The starting design is an antibody Fv that has no convincing modelled position on its target, a glutaredoxin domain-containing protein. All structures and binding effects here come from evaluating computer-built interfaces, not from measurement.

Target sequence: MATKIVIYTGNSCPKCKRAKEMLKNCPVEVDIEELNVDEVPMHRQVLTKVYESNTLPTFIIGGNVYRGFDENIGKIMEVLGL

Starting design: VH: QVQLQESGPGLVKPSETLSLTCTVSGGSISSKRYFWGWIRQPPGKGLEWIGSIFASEDTYYNPSLKSRVTISVDTSKNQFSLKMNSMTAADTAVYYCARLTAPIYDKENYHPYQSFDYWGQGTLVTVSS VL: QSALTQPPSVSGAPGQRVAISCTGSSANFGANSYFHWYQQLPRTAPKLLIYGTKLRSSGVPDRFSGSQSGTSASLVITGLQPEDEADYFCQSYDKSLGAPVFGTGTKVTVL

Modelled complex:
Amino acid sequence: MATKIVIYTGNSCPKCKRAKEMLKNCPVEVDIEELNVDEVPMHRQVLTKVYESNTLPTFIIGGNVYRGFDENIGKIMEVLGL
Amino acid sequence: QVQLQESGPGLVKPSETLSLTCTVSGGSISSKRYFWGWIRQPPGKGLEWIGSIFASEDTYYNPSLKSRVTISVDTSKNQFSLKMNSMTAADTAVYYCARLTAPIYDKENYHPYQSFDYWGQGTLVTVSS
Amino acid sequence: QSALTQPPSVSGAPGQRVAISCTGSSANFGANSYFHWYQQLPRTAPKLLIYGTKLRSSGVPDRFSGSQSGTSASLVITGLQPEDEADYFCQSYDKSLGAPVFGTGTKVTVL
Repeated sequence: MATKIVIYTGNSCPKCKRAKEMLKNCPVEVDIEELNVDEVPMHRQVLTKVYESNTLPTFIIGGNVYRGFDENIGKIMEVLGL
Repeated sequence: QVQLQESGPGLVKPSETLSLTCTVSGGSISSKRYFWGWIRQPPGKGLEWIGSIFASEDTYYNPSLKSRVTISVDTSKNQFSLKMNSMTAADTAVYYCARLTAPIYDKENYHPYQSFDYWGQGTLVTVSS
Repeated sequence: QSALTQPPSVSGAPGQRVAISCTGSSANFGANSYFHWYQQLPRTAPKLLIYGTKLRSSGVPDRFSGSQSGTSASLVITGLQPEDEADYFCQSYDKSLGAPVFGTGTKVTVL
């Protein structure tokens, strides 16, 4: 079964692009759902109010919230079994 | 069970301001899991979303109505309200309040959908001189 | 301004199958969009019927089903009953507007 990864992104976000490329090339099967906060303003409100994040990208994996790519890449790889 | 009930005048004169209130029971209007919205339906016609409020502070409005619409909250009464300025005969409609789910992705509360799951019964507002 | 187009009416005899389409543009809706359906019986408020494209709301019989292909969604009613005569509205999130949008509505007539 593919691991579900929710990623909050925005327009003109180089870290978001890097994160998507890493997950696309991931040796385990992943199912990525991208939530663009600039295309859908409601996503920004949920991100900031519910997940208390002002950081892009923000990941939700296995119900855990990871705010920032560089700050969490080790934890994210561990959750994916890498 | 969550219940929503609209209240307000059924008759409004042209150019005046419509003011409606929705009373929520069985749930908190301050919940971060829901938006609270207003929808209208002219007689014999379709549904039009007017606007919503999230977490008792963030408002979203239909761009075609934004210039004359305000949605506000009274958390002490568990109510949210609609004001719509400059009413015309084209604004004659049944007005509904409804709860809109927020898309939530955490494991314990997974619900990635934005649907109107509970509706008030609706109140007819007629704009007539 | 609705970006979700439905046929104005469909009809069928009791026991038959009817399908209602809900078509959006790719500019406003994507393959990741969810579509929701509401039943509005005469002189009543709309009621959530299907959410998340194919999930039935509590108490909704399994003769109601939903599906999606691209930016087009479908509600199917099998075993059509007289009580299914109602208006049906789809709804989704329009990403260009940043807002929920209802379809134009379909009257289902049971012959």

Numbering is sequential along each chain. Each design is compared with the parent sequence, the best so far.

Does heavy-chain D58Q do anything to binding at all?

Result: Yes, it is predicted to weaken it. The swap removes a negative charge from CDR-H2, but neither version settles into a reliable pose, so contacts cannot explain the loss.

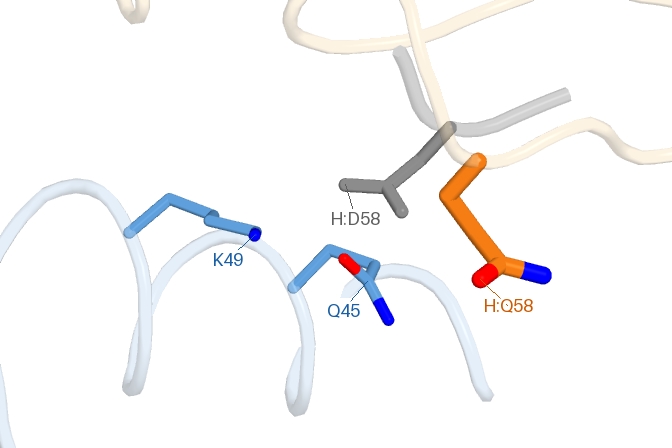
Heavy-chain D58Q beside Gln45 and Lys49, with the old side chain gray, the new one orange and target residues blue. These views use one predicted model apiece and draw its polar contacts as dashes; only those that persist from model to model count as bonds in the text.

Indicate whether heavy-chain Y113A raises, lowers, or preserves binding.

Result: It raises predicted binding, and this design becomes the parent sequence. The Fv now finds a defined pose, although its new CDR-H3 alanine makes no consistent target contact. Removing the bulky ring may help the loop fit.

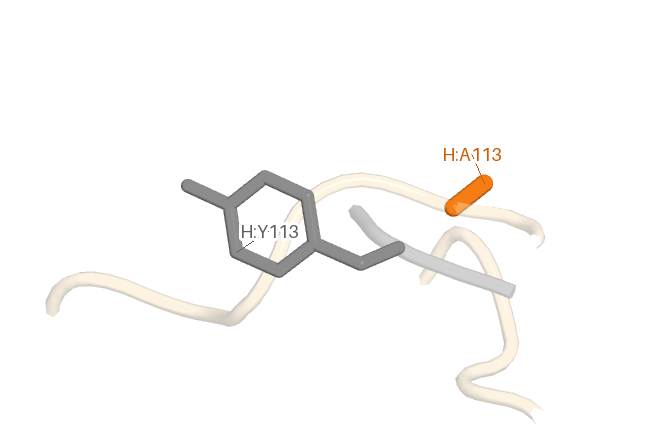
Heavy-chain Y113A, with no target residue near enough to draw.

Would you expect heavy-chain F54L + Q114A to destabilise the complex?

Result: Yes, the model suggests so. In the parent sequence, Phe54 of CDR-H2 rests against target Gln45, and Gln114 of CDR-H3 against target Met42. With both side chains smaller, the pose becomes uncertain, possibly because less surface meets that helix.

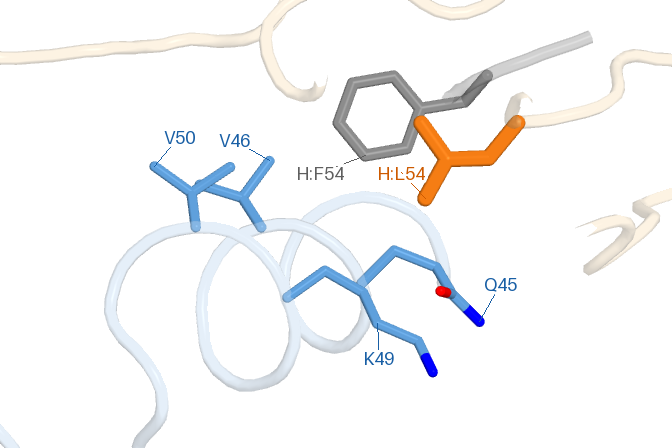
Heavy-chain F54L with target Gln45, Val46, Lys49 and Val50.

Is heavy-chain D106A + light-chain G98S likely to strengthen binding?

Result: No, predicted binding falls sharply. The binder's Asp106 (CDR-H3) and Gly98 (CDR-L3) only graze target Gly63 and Pro41, respectively, yet the variant has no dependable pose. Such faint contacts do not explain this, though either residue might support its loop's shape.

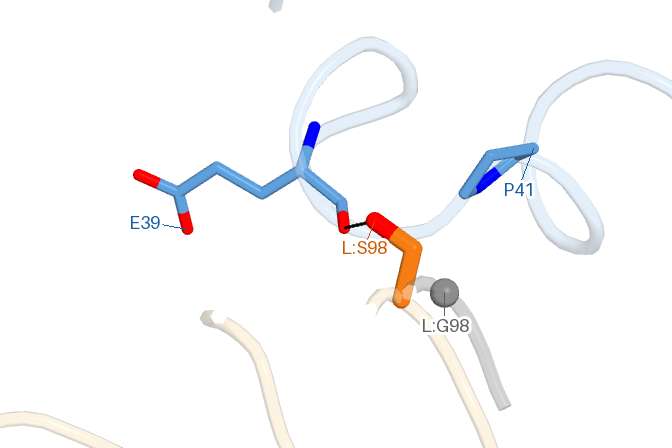
Light-chain G98S near target Glu39 and Pro41.

Does heavy-chain Y105F have any effect on binding?

Result: Not really, it is predicted to be neutral, and the parent sequence stays. Without its hydroxyl, this CDR-H3 ring loses a hydrogen bond to target Glu33. It keeps its packing on target Val6 and its backbone hydrogen bond to Tyr51, and adds contact with Leu35. Light-chain Lys95 leaves target Glu39. The extra nonpolar contact may offset the losses.

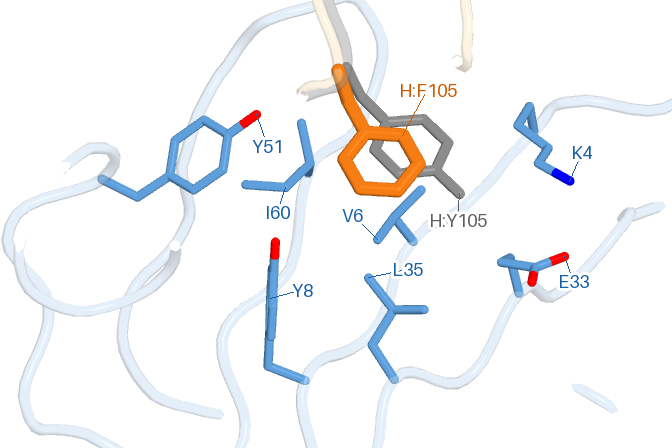
Heavy-chain Y105F among target residues including Val6, Glu33, Leu35 and Tyr51.

Does heavy-chain Y60N + P103I raise, lower, or preserve binding?

Result: It raises predicted binding greatly, and both swaps enter the parent sequence. In CDR-H2, Tyr60 only brushes target Gln45, whereas Asn60 hydrogen-bonds to it and lies against Met42. In CDR-H3, Pro103 rests on target His43, while Ile103 lightly touches Val50 and Tyr51.

The pose shifts, bringing heavy-chain Phe54 onto target Val46. Hydrogen bonds from the heavy-chain Tyr105 backbone to target Tyr51 and from light-chain Tyr34 to target Glu33 disappear. The short amide appears to suit the helix, but credit cannot be divided between the swaps.

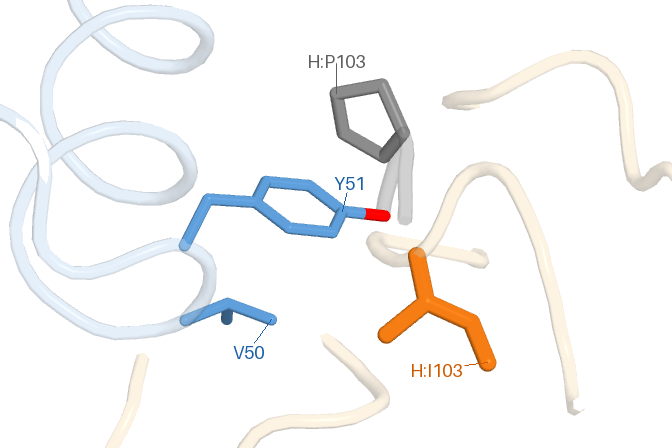
Heavy-chain P103I near target Val50 and Tyr51, with the old binder laid onto the new pose.

Would you expect heavy-chain S52Y + D58T to destabilise the complex?

Result: Yes, severely, according to the prediction. Both positions lie in CDR-H2. Ser52 scarcely reaches target Met42, while Tyr52 packs against Met42 and Gln45 and hydrogen-bonds to the latter. Thr58 keeps Asp58's contact with target Gln45 but cannot form its salt bridge to Lys49.

The Fv moves and gains contacts with target Lys49, Val50 and Val6. However, heavy-chain Asn60 loses its hold on target Met42 and Gln45, and heavy-chain Gln114 its hydrogen bond to target His43. Crowding, the lost charge or both may be responsible.

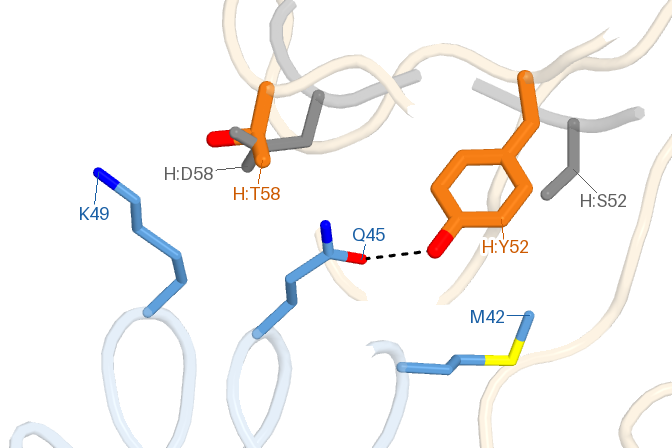
Heavy-chain S52Y + D58T with target Met42, Gln45 and Lys49.

Is heavy-chain D58S + light-chain Y93R likely to strengthen binding?

Result: No, it probably weakens it greatly, and no reliable pose is modelled. Serine removes the charge that pairs heavy-chain Asp58 with target Lys49, while arginine puts a charge where the CDR-L3 tyrosine lies against nonpolar target Val40. Either change could be costly.

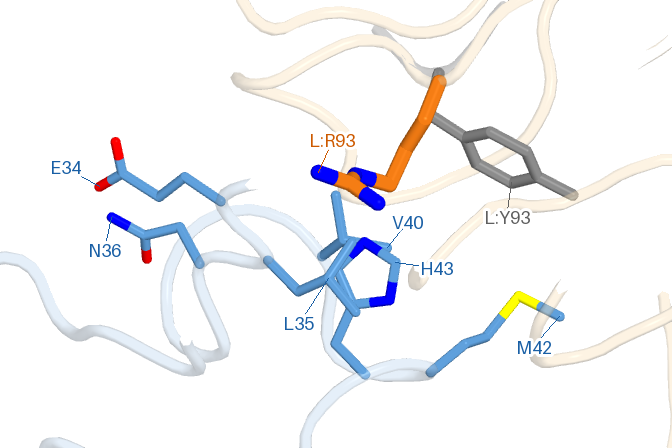
Light-chain Y93R near target Val40, Met42 and His43, with the variant laid onto the earlier pose.

Does heavy-chain N60H do anything to binding?

Result: Yes, it is predicted to weaken it greatly. Histidine touches target Pro41, giving up asparagine's Met42 contact and Gln45 hydrogen bond. In the shifted pose, the heavy-chain Tyr105 backbone bonds to target Tyr51 and light-chain Tyr93 meets target Met42, evidently without compensating. Like the original tyrosine, a ring seems to fit here less well than a small amide.

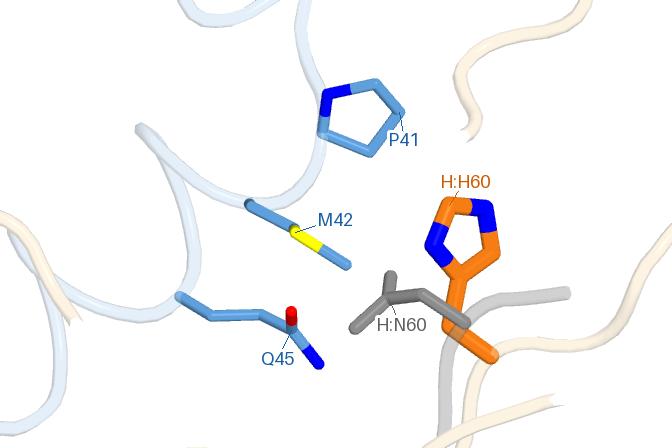
Heavy-chain N60H with target Pro41, Met42 and Gln45.

Indicate whether heavy-chain S52V raises, lowers, or preserves binding.

Result: It lowers predicted binding steeply. Valine presses on target Met42, which serine only skims, and light-chain Tyr93 also reaches that methionine. But heavy-chain Gln114 loses its hydrogen bond to target His43, as in the design containing S52Y. This position may have room only for a small side chain.

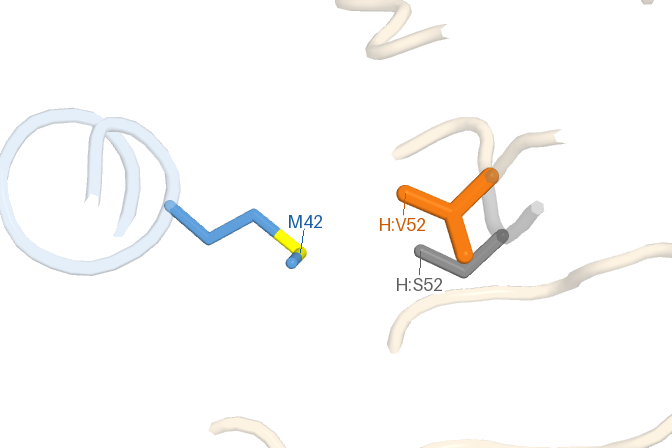
Heavy-chain S52V beside target Met42.

Would you expect heavy-chain K107T to destabilise the complex?

Result: Yes, it is computed to be less stable. The CDR-H3 lysine has only a glancing contact with target Gly63, and threonine has no persistent contact at all. That small difference leaves the loss largely unexplained.

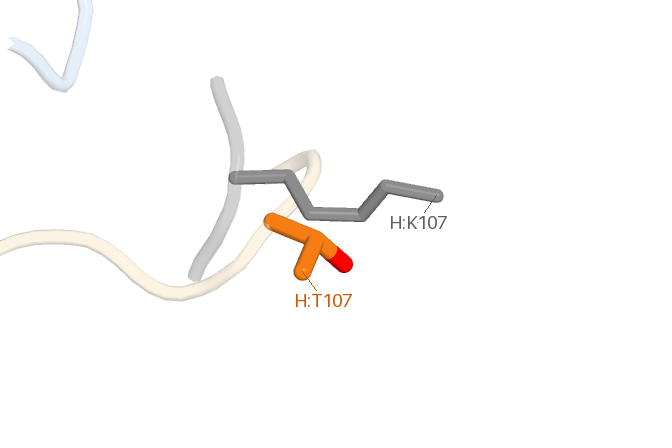
Heavy-chain K107T, with no target residue within drawing range.

Is light-chain Y34K likely to strengthen binding?

Result: Yes, a large gain is predicted, and the swap joins the parent sequence. The CDR-L1 tyrosine hydrogen-bonds to target Lys4 and lies against Glu33. Lysine keeps the Glu33 contact, forms a salt bridge with target Asp31 and hydrogen-bonds to the Ile32 backbone. Heavy-chain Ile104 also gains contact with target Tyr8. A long, positive side chain seems to suit this acidic strand enough to outweigh repulsion from nearby target Lys4.

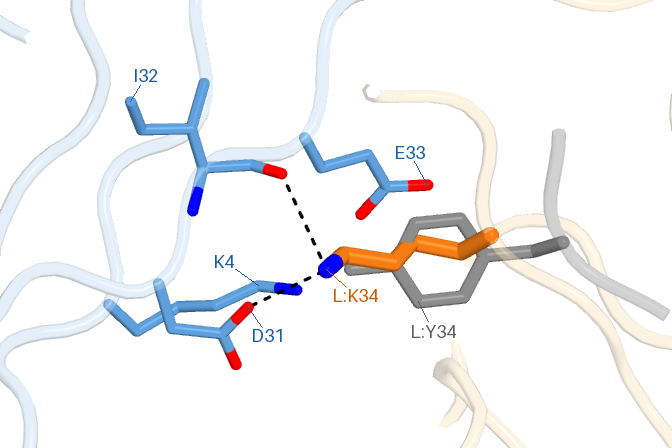
Light-chain Y34K with target Lys4, Asp31, Ile32 and Glu33.

Does light-chain D94E affect binding at all?

Result: Yes, it is predicted to weaken it. The CDR-L3 aspartate just reaches target Val40, while the longer glutamate makes no lasting contact. Heavy-chain Leu100, Ile103 and Tyr105 gain contacts, but heavy-chain Ile104 loses its packing on target Val6 and Tyr8 and its backbone hydrogen bond to Tyr51. The cost may therefore arise indirectly, through CDR-H3.

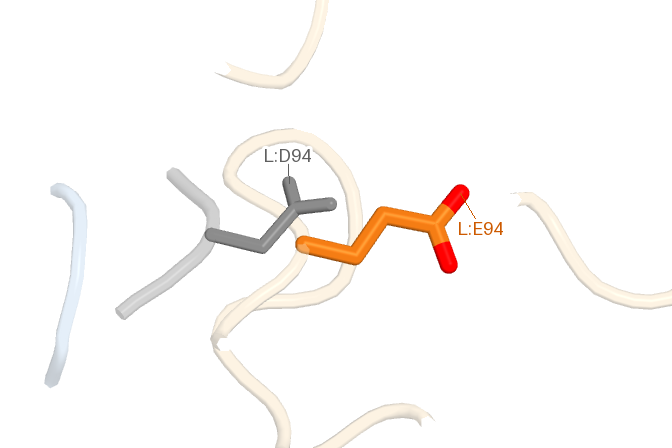
Light-chain D94E, with no target residue close enough to show.

Does light-chain N32Y raise, lower, or preserve binding?

Result: It roughly preserves predicted binding and is not carried forward. Both CDR-L1 residues lie against target Ile32 and Glu34 and form a backbone-to-backbone hydrogen bond with Glu34, which may explain the tolerance. Tyrosine also reaches target Lys20, while heavy-chain Ile104 loses contact with target Tyr8.

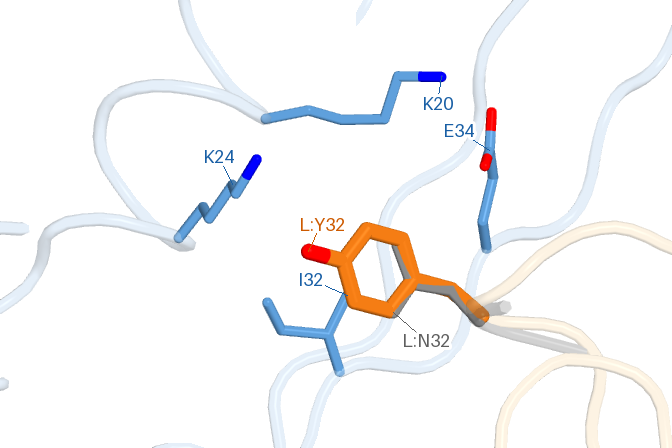
Light-chain N32Y with target Lys20, Lys24, Ile32 and Glu34.

Would you expect heavy-chain F35V + Y110F to destabilise the complex?

Result: Yes, a large loss of stability is predicted. Phe35 in CDR-H1 covers target Met42 and Val46, contacts that valine fails to keep. Tyr110 in CDR-H3 packs against and hydrogen-bonds to target Lys4, while phenylalanine only brushes Lys4 and Glu33.

The pose shifts, making new contacts along the helix, but heavy-chain Phe54 and Glu57 lose target Lys49, and heavy-chain Ile104 loses target Tyr8. The missing ring and the missing hydroxyl could each contribute.

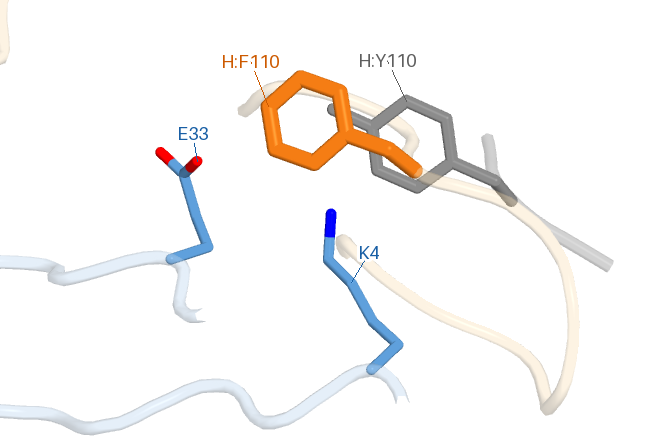
Heavy-chain Y110F near target Lys4 and Glu33, with the old binder laid onto the new pose.

The best design overall carries heavy-chain Y60N + P103I + Y113A and light-chain Y34K. It has a confidently modelled interface and far better predicted binding than the start.

Final design: VH: QVQLQESGPGLVKPSETLSLTCTVSGGSISSKRYFWGWIRQPPGKGLEWIGSIFASEDTNYNPSLKSRVTISVDTSKNQFSLKMNSMTAADTAVYYCARLTAIIYDKENYHPAQSFDYWGQGTLVTVSS VL: QSALTQPPSVSGAPGQRVAISCTGSSANFGANSKFHWYQQLPRTAPKLLIYGTKLRSSGVPDRFSGSQSGTSASLVITGLQPEDEADYFCQSYDKSLGAPVFGTGTKVTVL

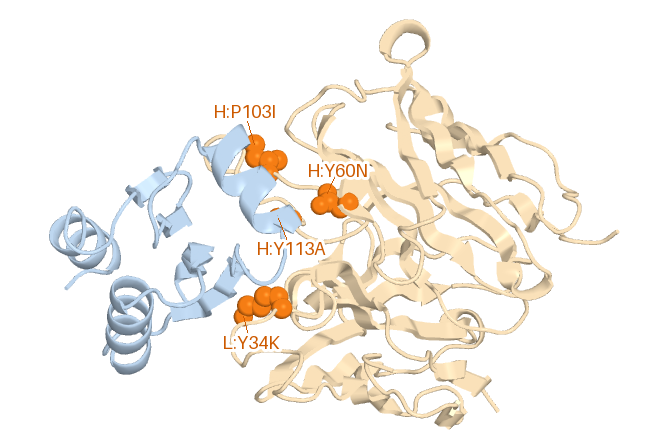
The final complex, with the target pale blue, the binder pale orange and side chains that differ from the start as orange spheres.

Along the target's helix, the predictions favor aromatic cover for Met42 and Val46, supplied by heavy-chain Phe35, Trp49 and Phe54. They favor amides at heavy-chain 60 and 114, bonding to target Gln45 and His43, and acids at heavy-chain 57 and 58, facing target Lys49. Light-chain Tyr93 covers target Val40 and His43.

On the target's strands, they favor nonpolar bulk like heavy-chain Ile104 against target Val6, Tyr8 and Ile60, and positive charge like light-chain Lys34 and Lys54 beside target Asp31. Heavy-chain Tyr110 offers target Lys4 a hydroxyl, while light-chain 32 bonds to target Glu34 through its backbone and accepts asparagine or tyrosine.

The predictions argue against enlarging heavy-chain Ser52, placing rings at heavy-chain 60 or 113, or neutralising heavy-chain Asp58, although some of that evidence comes from paired swaps. They also discourage treating lightly contacting loop residues, such as heavy-chain Lys107 and light-chain Asp94, as free to change.